Substitutions in a minibinder against a tubby C-terminal domain-like protein

The target was a tubby C-terminal domain-like protein from Alkalicoccobacillus.

Target sequence: MNFSYTAPTIARSTDSFSIYDGQAKIGSMERFFTKQTRNPIYDVNIRTYDDRNQDTYTISQKKIKLLGETKWEILKNDQTIGEAEYPKGFFKAHQVVVYLEGHPTFTFKIQMDRTAVILDKKEEQIGSTERTTNIQHTYEGEVDGHFFQMPLILFYGLVHTFWCSSNLS

Starting binder: DEEEAEEIFEEIFDETAEGIKEFAKEKKKKPSAELLFNFLLILSNFLAALAYDIEDFKDYKEFKELYDKLKAIYEEAEKEFKEMLKQ

A model of the two together, with the target as the first chain:
């Protein structure tokens, strides 16, 4: 399965933007801030809206740390369904580990070429994502469709959470 | 406002001081291009975060002072990273 989306170029923007599967709009996504300063480097929160199922997903930071050691709570409508975390390590590769109810654990991990791999629990590659190198904040990738058994709009929210937290955008 | 800036600054300063110490220790054990890349990426996060804080708290000059120090460390590490890639 291939995916692509374009986020606002202004990091502090809270404007909603559309998410597509091919030519079909499947929902929308927006960034939000929990601190008054709205520092986009360490205040990373994403909300997605699933047009098909009328569900809202919220990925909100529980702890804010500049080292990237951060925990997110993942909500479906107002019910906790999982969490994500940036493991502690000042010299470790930037990565976000995702824990979802009823889904195998997976990890987004940056590479030295500034692309990212998506790894399963055995650290086997099940996908990839990258930012296209231009002025626009366009992100693309591919995933094993048999592995990912979650709403697409939630998956897009998790991808954007990873990229916002990595300061490679 | 000044109290808010001071709280943010102290957290950033403590995290960067701790992190640079840890990086130095790891570099002694096992220097690698990957280690330097990871360090450069984390430093770029701190520099970007400080750039926003400098803009948001213009009268709190400690943000710019830390920014300049970290940028010098970043530039030195970047040179080292590039040299390692040529080997």
């Amino acid at each position: 399965m291939n995916f692509s989306y374009t986020a606002p170029t202004i990091a502090r923007s809270t404007d909603s933007f559309s998410i597509y599967d091919g030519q079909a709009k499947i929902g929308s996504m927006e960034r939000f801030f929990t601190k008054q300063t709205r520092n986009p480097i360490y205040d990373v929160n994403i909300r997605t809206y699933d047009d098909r199922n009328q569900d809202t997903y919220t990925i909100s930071q529980k702890k804010i740390k500049l080292l990237g050691e951060t925990k997110w709570e993942i909500l479906k409508n107002d019910q906790t369904i999982g969490e994500a975390e940036y493991p502690k390590g000042f010299f470790k590769a930037h990565q976000v580990v995702v824990y979802l109810e009823g889904h195998p654990t997976f990890t987004f991990k940056i590479q030295m070429d500034r692309t990212a791999v998506i790894l399963d629990k055995k650290e086997e590659q099940i996908g990839s994502t990258e930012r296209t190198t231009n002025i626009q904040h366009t992100y693309e990738g591919e995933v094993d469709g048999h592995f990912f058994q979650m709403p697409l709009i939630l998956f897009y929210g998790l991808v954007h959470t990873f990229w916002c937290s990595s300061n490679l955008s | 406002d000044e109290e808010e800036a001071e709280e943010i600054f102290e957290e950033i300063f403590d995290e960067t001081a701790e992190g640079i110490k840890e990086f130095a220790k790891e570099k002694k054990k096992k220097p690698s291009a990957e280690l330097l890349f990871n360090f450069l990426l984390i430093l770029s996060n701190f520099l970007a975060a400080l750039a926003y804080d400098i803009e948001d708290f213009k009268d709190y000059k400690e943000f710019k002072e830390l920014y300049d120090k970290l940028k010098a460390i970043y530039e030195e590490a970047e040179k080292e990273f590039k040299e390692m890639l040529k080997q």

All structures and binding outcomes here were predicted from modeled complexes, and none was measured.

The first variant, L35A/Y52H, came out far behind the starting design, the initial baseline, in the prediction. On the binder's second helix, A35 still touched target F91. H52 hydrogen-bonded to target R12 and stayed against P40, but lost the tyrosine's contact with target I41. Smaller side chains probably covered these nonpolar surfaces less well.

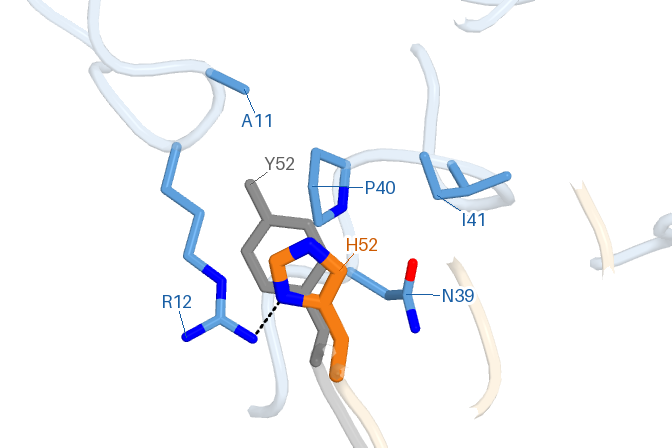
Y52H near target R12, P40 and I41, with the old side chain gray, the new one orange and target residues blue. These views use one predicted model apiece and draw its polar contacts as dashes; a bond that most other predictions lack is treated as absent in the text.

E26S/E34R underperformed badly in silico. E26, on the first helix, had rested against target F91, and E34, on the second, against target M112. The variant could not be placed reliably, so the effects of shortening one side chain and reversing the other's charge remained unclear.

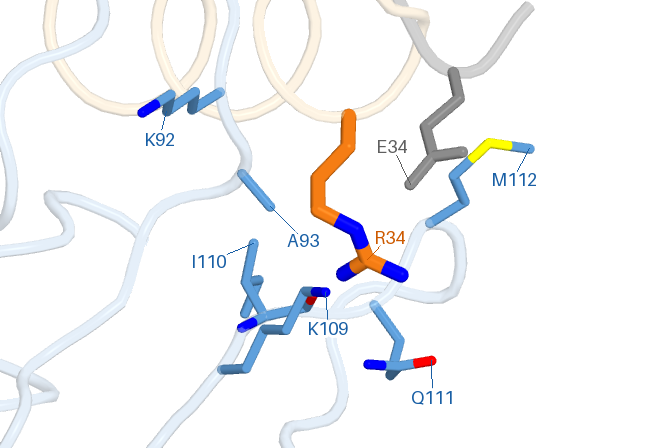
E34R, laid onto the earlier design's pose, near target K92, Q111 and M112.

F37Q/A49I also fell far behind in the prediction, with no dependable binding arrangement. F37 had lain against target Q111, M112 and R114, while A49 had fitted against target I41 and Y42, its backbone hydrogen-bonded to N39. Losing a broad aromatic face or crowding the alanine's site could each have been responsible.

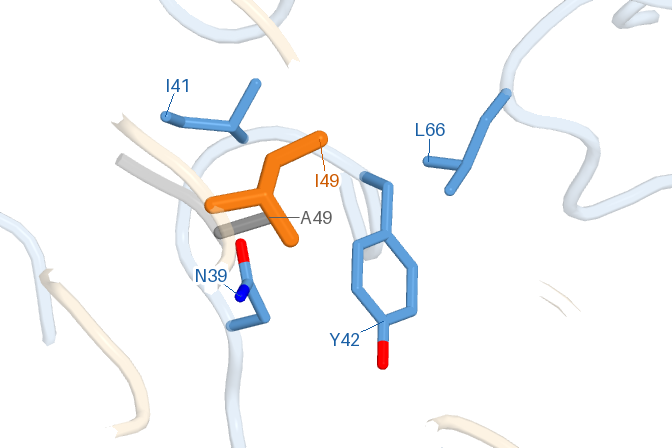
A49I near target N39, I41 and Y42.

E15F/D56Y came out about level with the baseline in silico. On the first helix, F15 exchanged hydrogen bonds to the backbone of target L66 and L67 for packing against L67, G68, K88 and F90. Y56 left target R12 for Q36 and T37, while binder E55 took over the salt bridge. These exchanges may have balanced, and the baseline stayed.

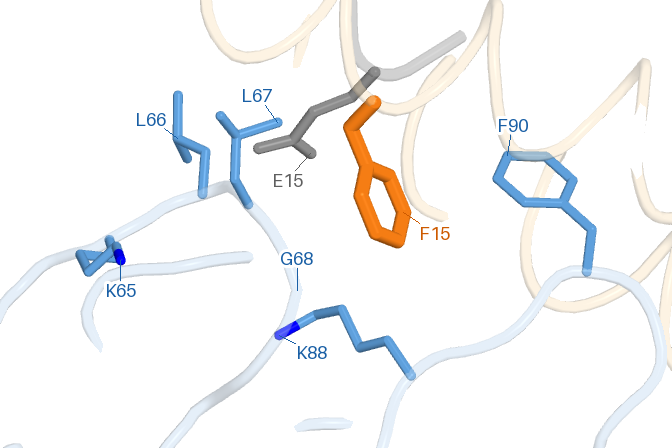
E15F near target L66, L67, G68, K88 and F90.

With F37R/F46S, the binder underperformed by a wide margin in silico, and its position was uncertain. Both substitutions removed aromatic rings from the second helix, where F46 had contacted target L66, L67 and F90. Arginine at 37 might also have been repelled by target R114.

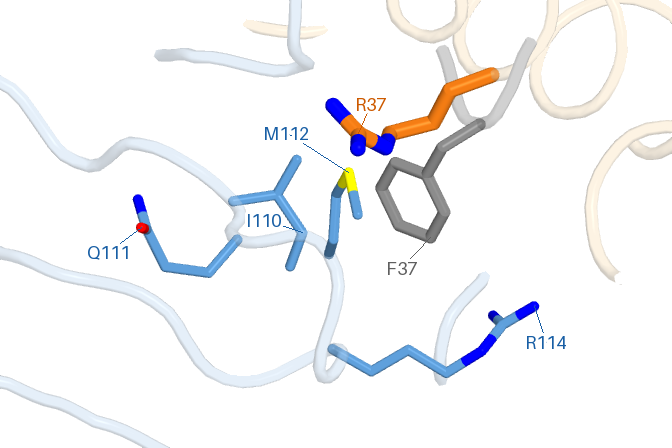
F37R, laid onto the earlier design's pose, near target Q111, M112 and R114.

The prediction put N45H/A49Y well behind the baseline. H45 touched target I41 and N167 but lacked the asparagine's hydrogen bond to N167. Y49 lay against target Y42 and L66, without the backbone bond to N39. Binder Y52, D56 and F57 also lost contacts with target I41, R12 and T37, respectively, suggesting that added bulk pushed this end of the helix away.

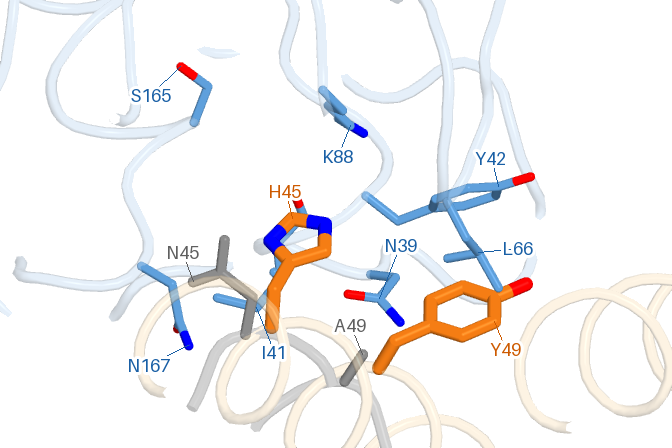
N45H/A49Y near target N39, I41, Y42, L66 and N167.

I8M/N38P trailed far behind in silico and yielded no trustworthy pose. I8 had only grazed target T37 and Y42, whereas N38 had hydrogen-bonded to the backbone of target F91 and lain against F91, K92 and A93. Proline could not donate that bond and may have distorted the second helix.

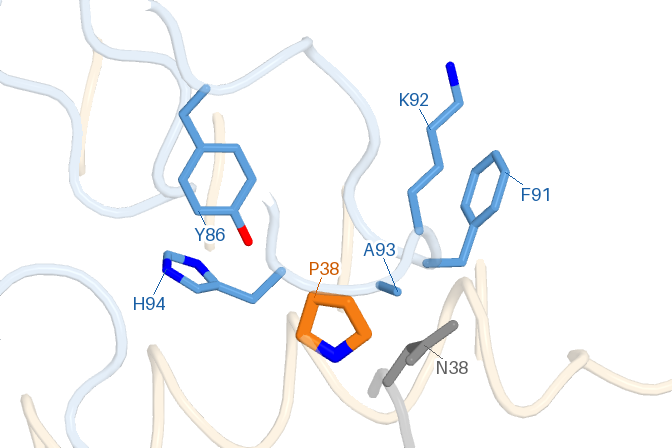
N38P, laid onto the earlier design's pose, near target F91, K92 and A93.

E4M/L41E came out far behind in the prediction. Near the binder's N-terminus, M4 touched target Q36. E41 formed a salt bridge with target R114 but gave up the leucine's packing against I110 and L168. The ion pair may not have repaid the cost of putting a charge in that nonpolar site.

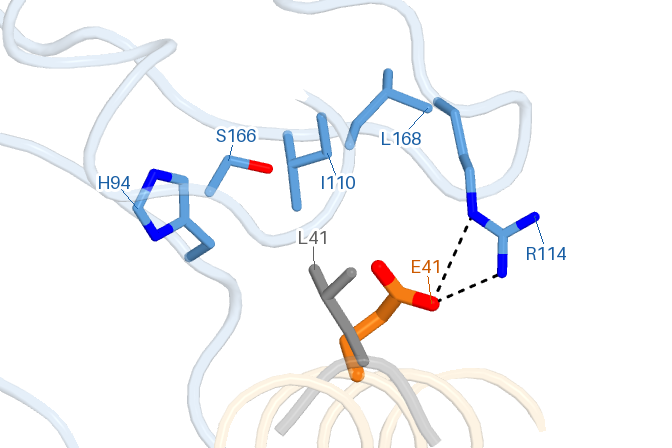
L41E near target I110, R114 and L168.

N45K/F46A outperformed the baseline in silico. Midway along the second helix, K45 replaced the hydrogen bond to target N167 with one to the backbone of target S165, and lay along I41 and N167. A46 kept only L67 of the phenylalanine's target partners, and binder E18 gained a salt bridge with target K88. Lysine's reach plausibly combined packing with polar bonding, and alanine may have made room, though neither was tested alone. This variant became the baseline.

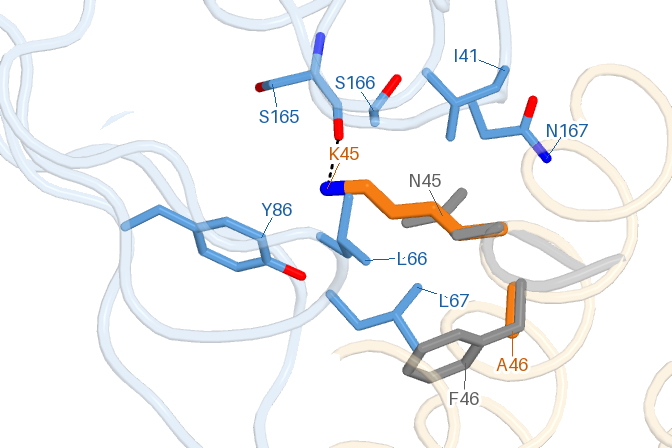
N45K/F46A near target I41, L67, S165 and N167.

Against the new baseline, L35V/N38I underperformed heavily in silico. V35 lost its hold on target F91, and I38 touched F91 and K92 without the backbone hydrogen bond. Binder F37 also lost target R114, and binder E18 its salt bridge. The shorter side chain at 35 may have left F91 poorly covered, and both β-branched replacements were less suited to a helix.

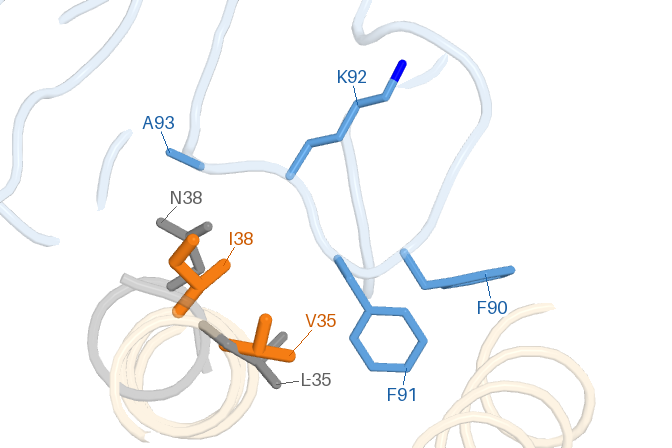
L35V/N38I near target F90, F91, K92 and A93.

E4D/L41P finished far behind in the prediction. Position 4 remained at the fringe of the interface, while P41 made no lasting contact where leucine had met target I110 and L168. Binder E34 lost target M112, and binder F37 lost target Q111 and R114, as might be expected if proline disturbed the helix.

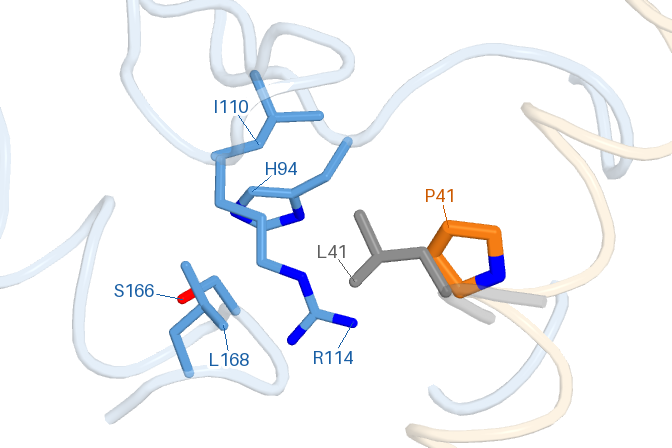
L41P near target I110, R114 and L168.

G19S/F39V underperformed the baseline in silico. S19, on the first helix, reached target L67, and V39 touched target F91 as well as F90. Farther away, binder F37 lost target R114 and binder Y52 lost target N39. Reshaping the pocket around F90 may have shifted the binder at the expense of those contacts.

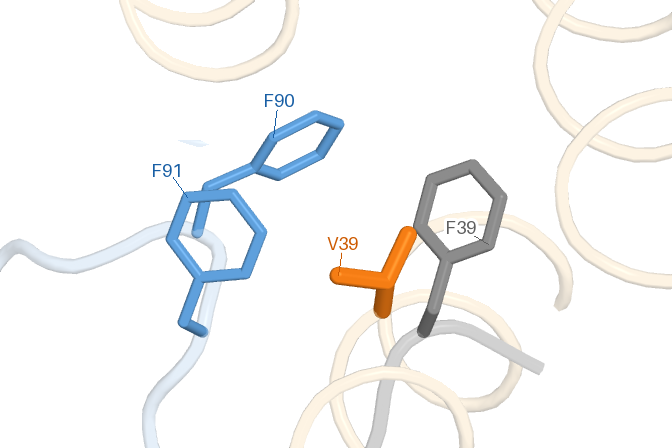
F39V near target F90 and F91.

The prediction placed N38L/F81Y behind the baseline. L38 lay against target F91 and A93 without the hydrogen bond, while Y81, on the third helix, kept its contact with target M112. Binder L41 and A46 lost target I110 and L67, respectively, and the E18 salt bridge disappeared. The cost could not be assigned to either substitution.

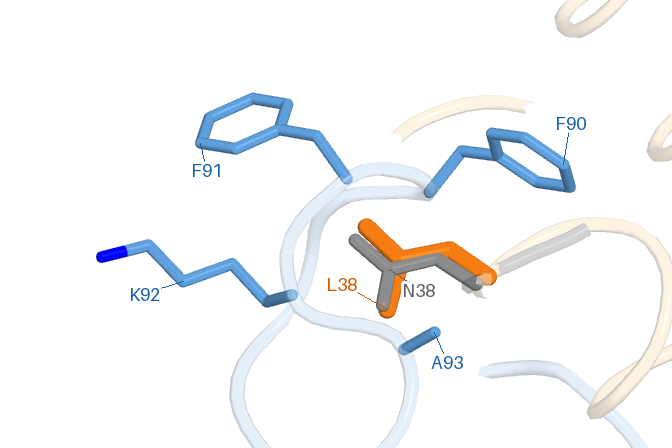
N38L near target F90, F91, K92 and A93.

I8A/E34Q likewise underperformed in silico. A8 only brushed target Y42, much as isoleucine had made only glancing contacts, and Q34 still met target M112. Binder E18 moved from target K88 to F90, and binder F39 and A46 lost target F90 and L67. These shifts offered no clear explanation.

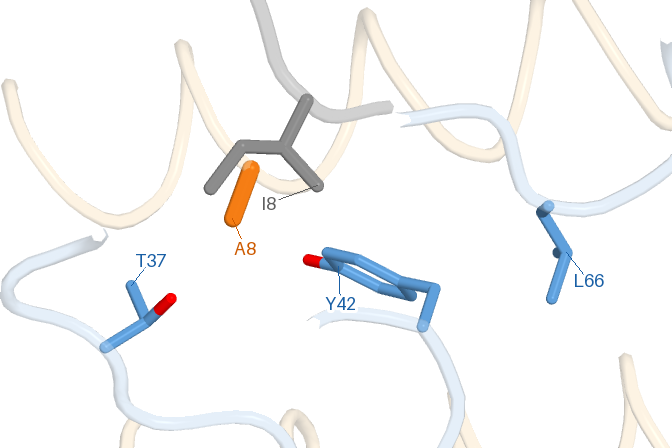
I8A near target T37, Y42 and L66.

I42L/S44E came out ahead in the prediction. L42 kept the contact with target F90, while E44 formed a salt bridge with target R114 in place of serine's backbone hydrogen bond to target N167. Binder E18 again moved from K88 to F90, and binder F39 and L41 lost target F90 and I110. Unlike the earlier glutamate at 41, this one reached R114 without replacing a hydrophobic side chain. That may have helped, as may leucine's preference for helices. Both substitutions joined the baseline.

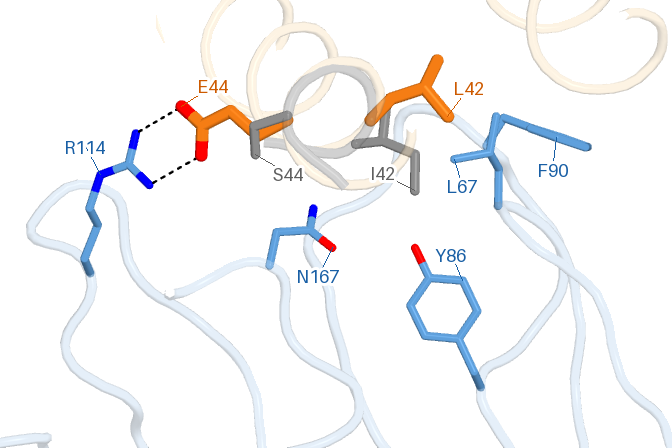
I42L/S44E near target F90, R114 and N167.

F23Y/N38I roughly matched this baseline in silico and was not kept. Y23, on the first helix, just reached target F91. I38 traded the backbone hydrogen bond for packing across target F91, K92 and A93. The bond therefore seemed dispensable here, which cast suspicion on L35V in the earlier pairing with N38I, although the baselines differed.

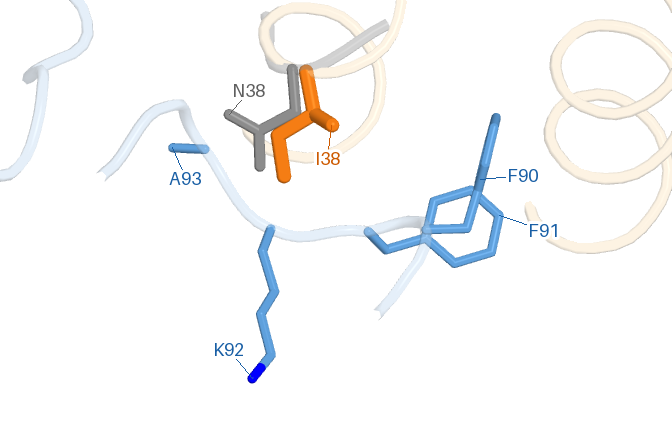
N38I near target F90, F91, K92 and A93.

E15M/K45N came out behind in the prediction. M15 touched target L67 and F90 but lost the glutamate's hydrogen bonds to the backbone of target L66, L67 and G68. N45 only skimmed the target, giving up lysine's packing against I41, L67 and N167 and its bond to S165. Since an earlier variant had tolerated phenylalanine at 15, the loss of lysine was the likelier cause, though it was not isolated.

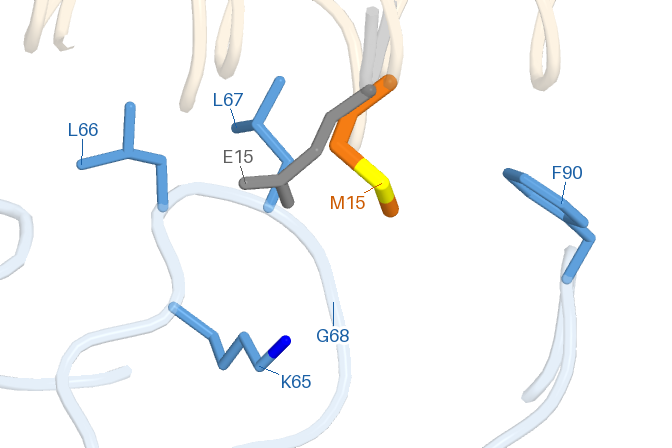
E15M near target K65, L66, L67, G68 and F90.

The best design carried I42L/S44E/N45K/F46A. It outperformed the starting binder in silico, and its interface was predicted with confidence.

Final binder: DEEEAEEIFEEIFDETAEGIKEFAKEKKKKPSAELLFNFLLLLEKALAALAYDIEDFKDYKEFKELYDKLKAIYEEAEKEFKEMLKQ

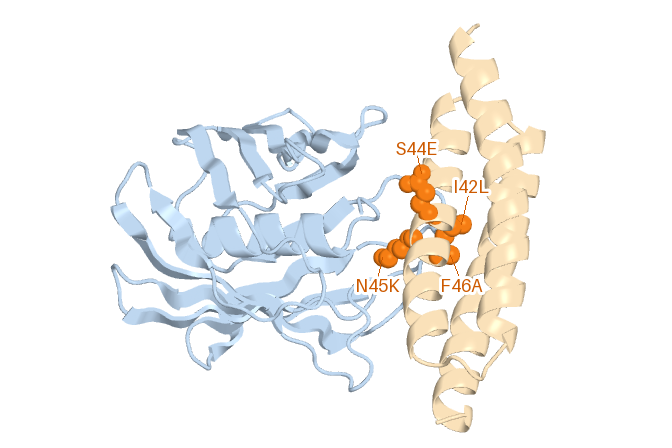
The whole final complex, with the target pale blue, the binder pale orange and side chains that differ from the start as orange spheres.

Because substitutions always came in pairs, preferences at single positions remained inferences. The predictions favored an intact second helix carrying most of the interface, with L35 and L42 against target F91 and F90, an aromatic residue at 37 across target Q111, M112 and R114, and tyrosine at 52 over target R12, P40 and I41. They favored an acid at 44 for target R114, a long lysine at 45 reaching the backbone of target S165, and a small side chain at 49 beside target I41 and Y42. Alanine sufficed at 46 alongside K45.

There was more latitude at binder positions 15, 38 and 56. The best design used E15 and N38 to bond to the backbone of target loops and D56 to pair with target R12, but each was replaced in a variant that held level. The predictions argued against proline in the second helix, bulk at 49, shorter side chains at 35, polar replacements at 37 and giving up leucine at 41, even for a salt bridge.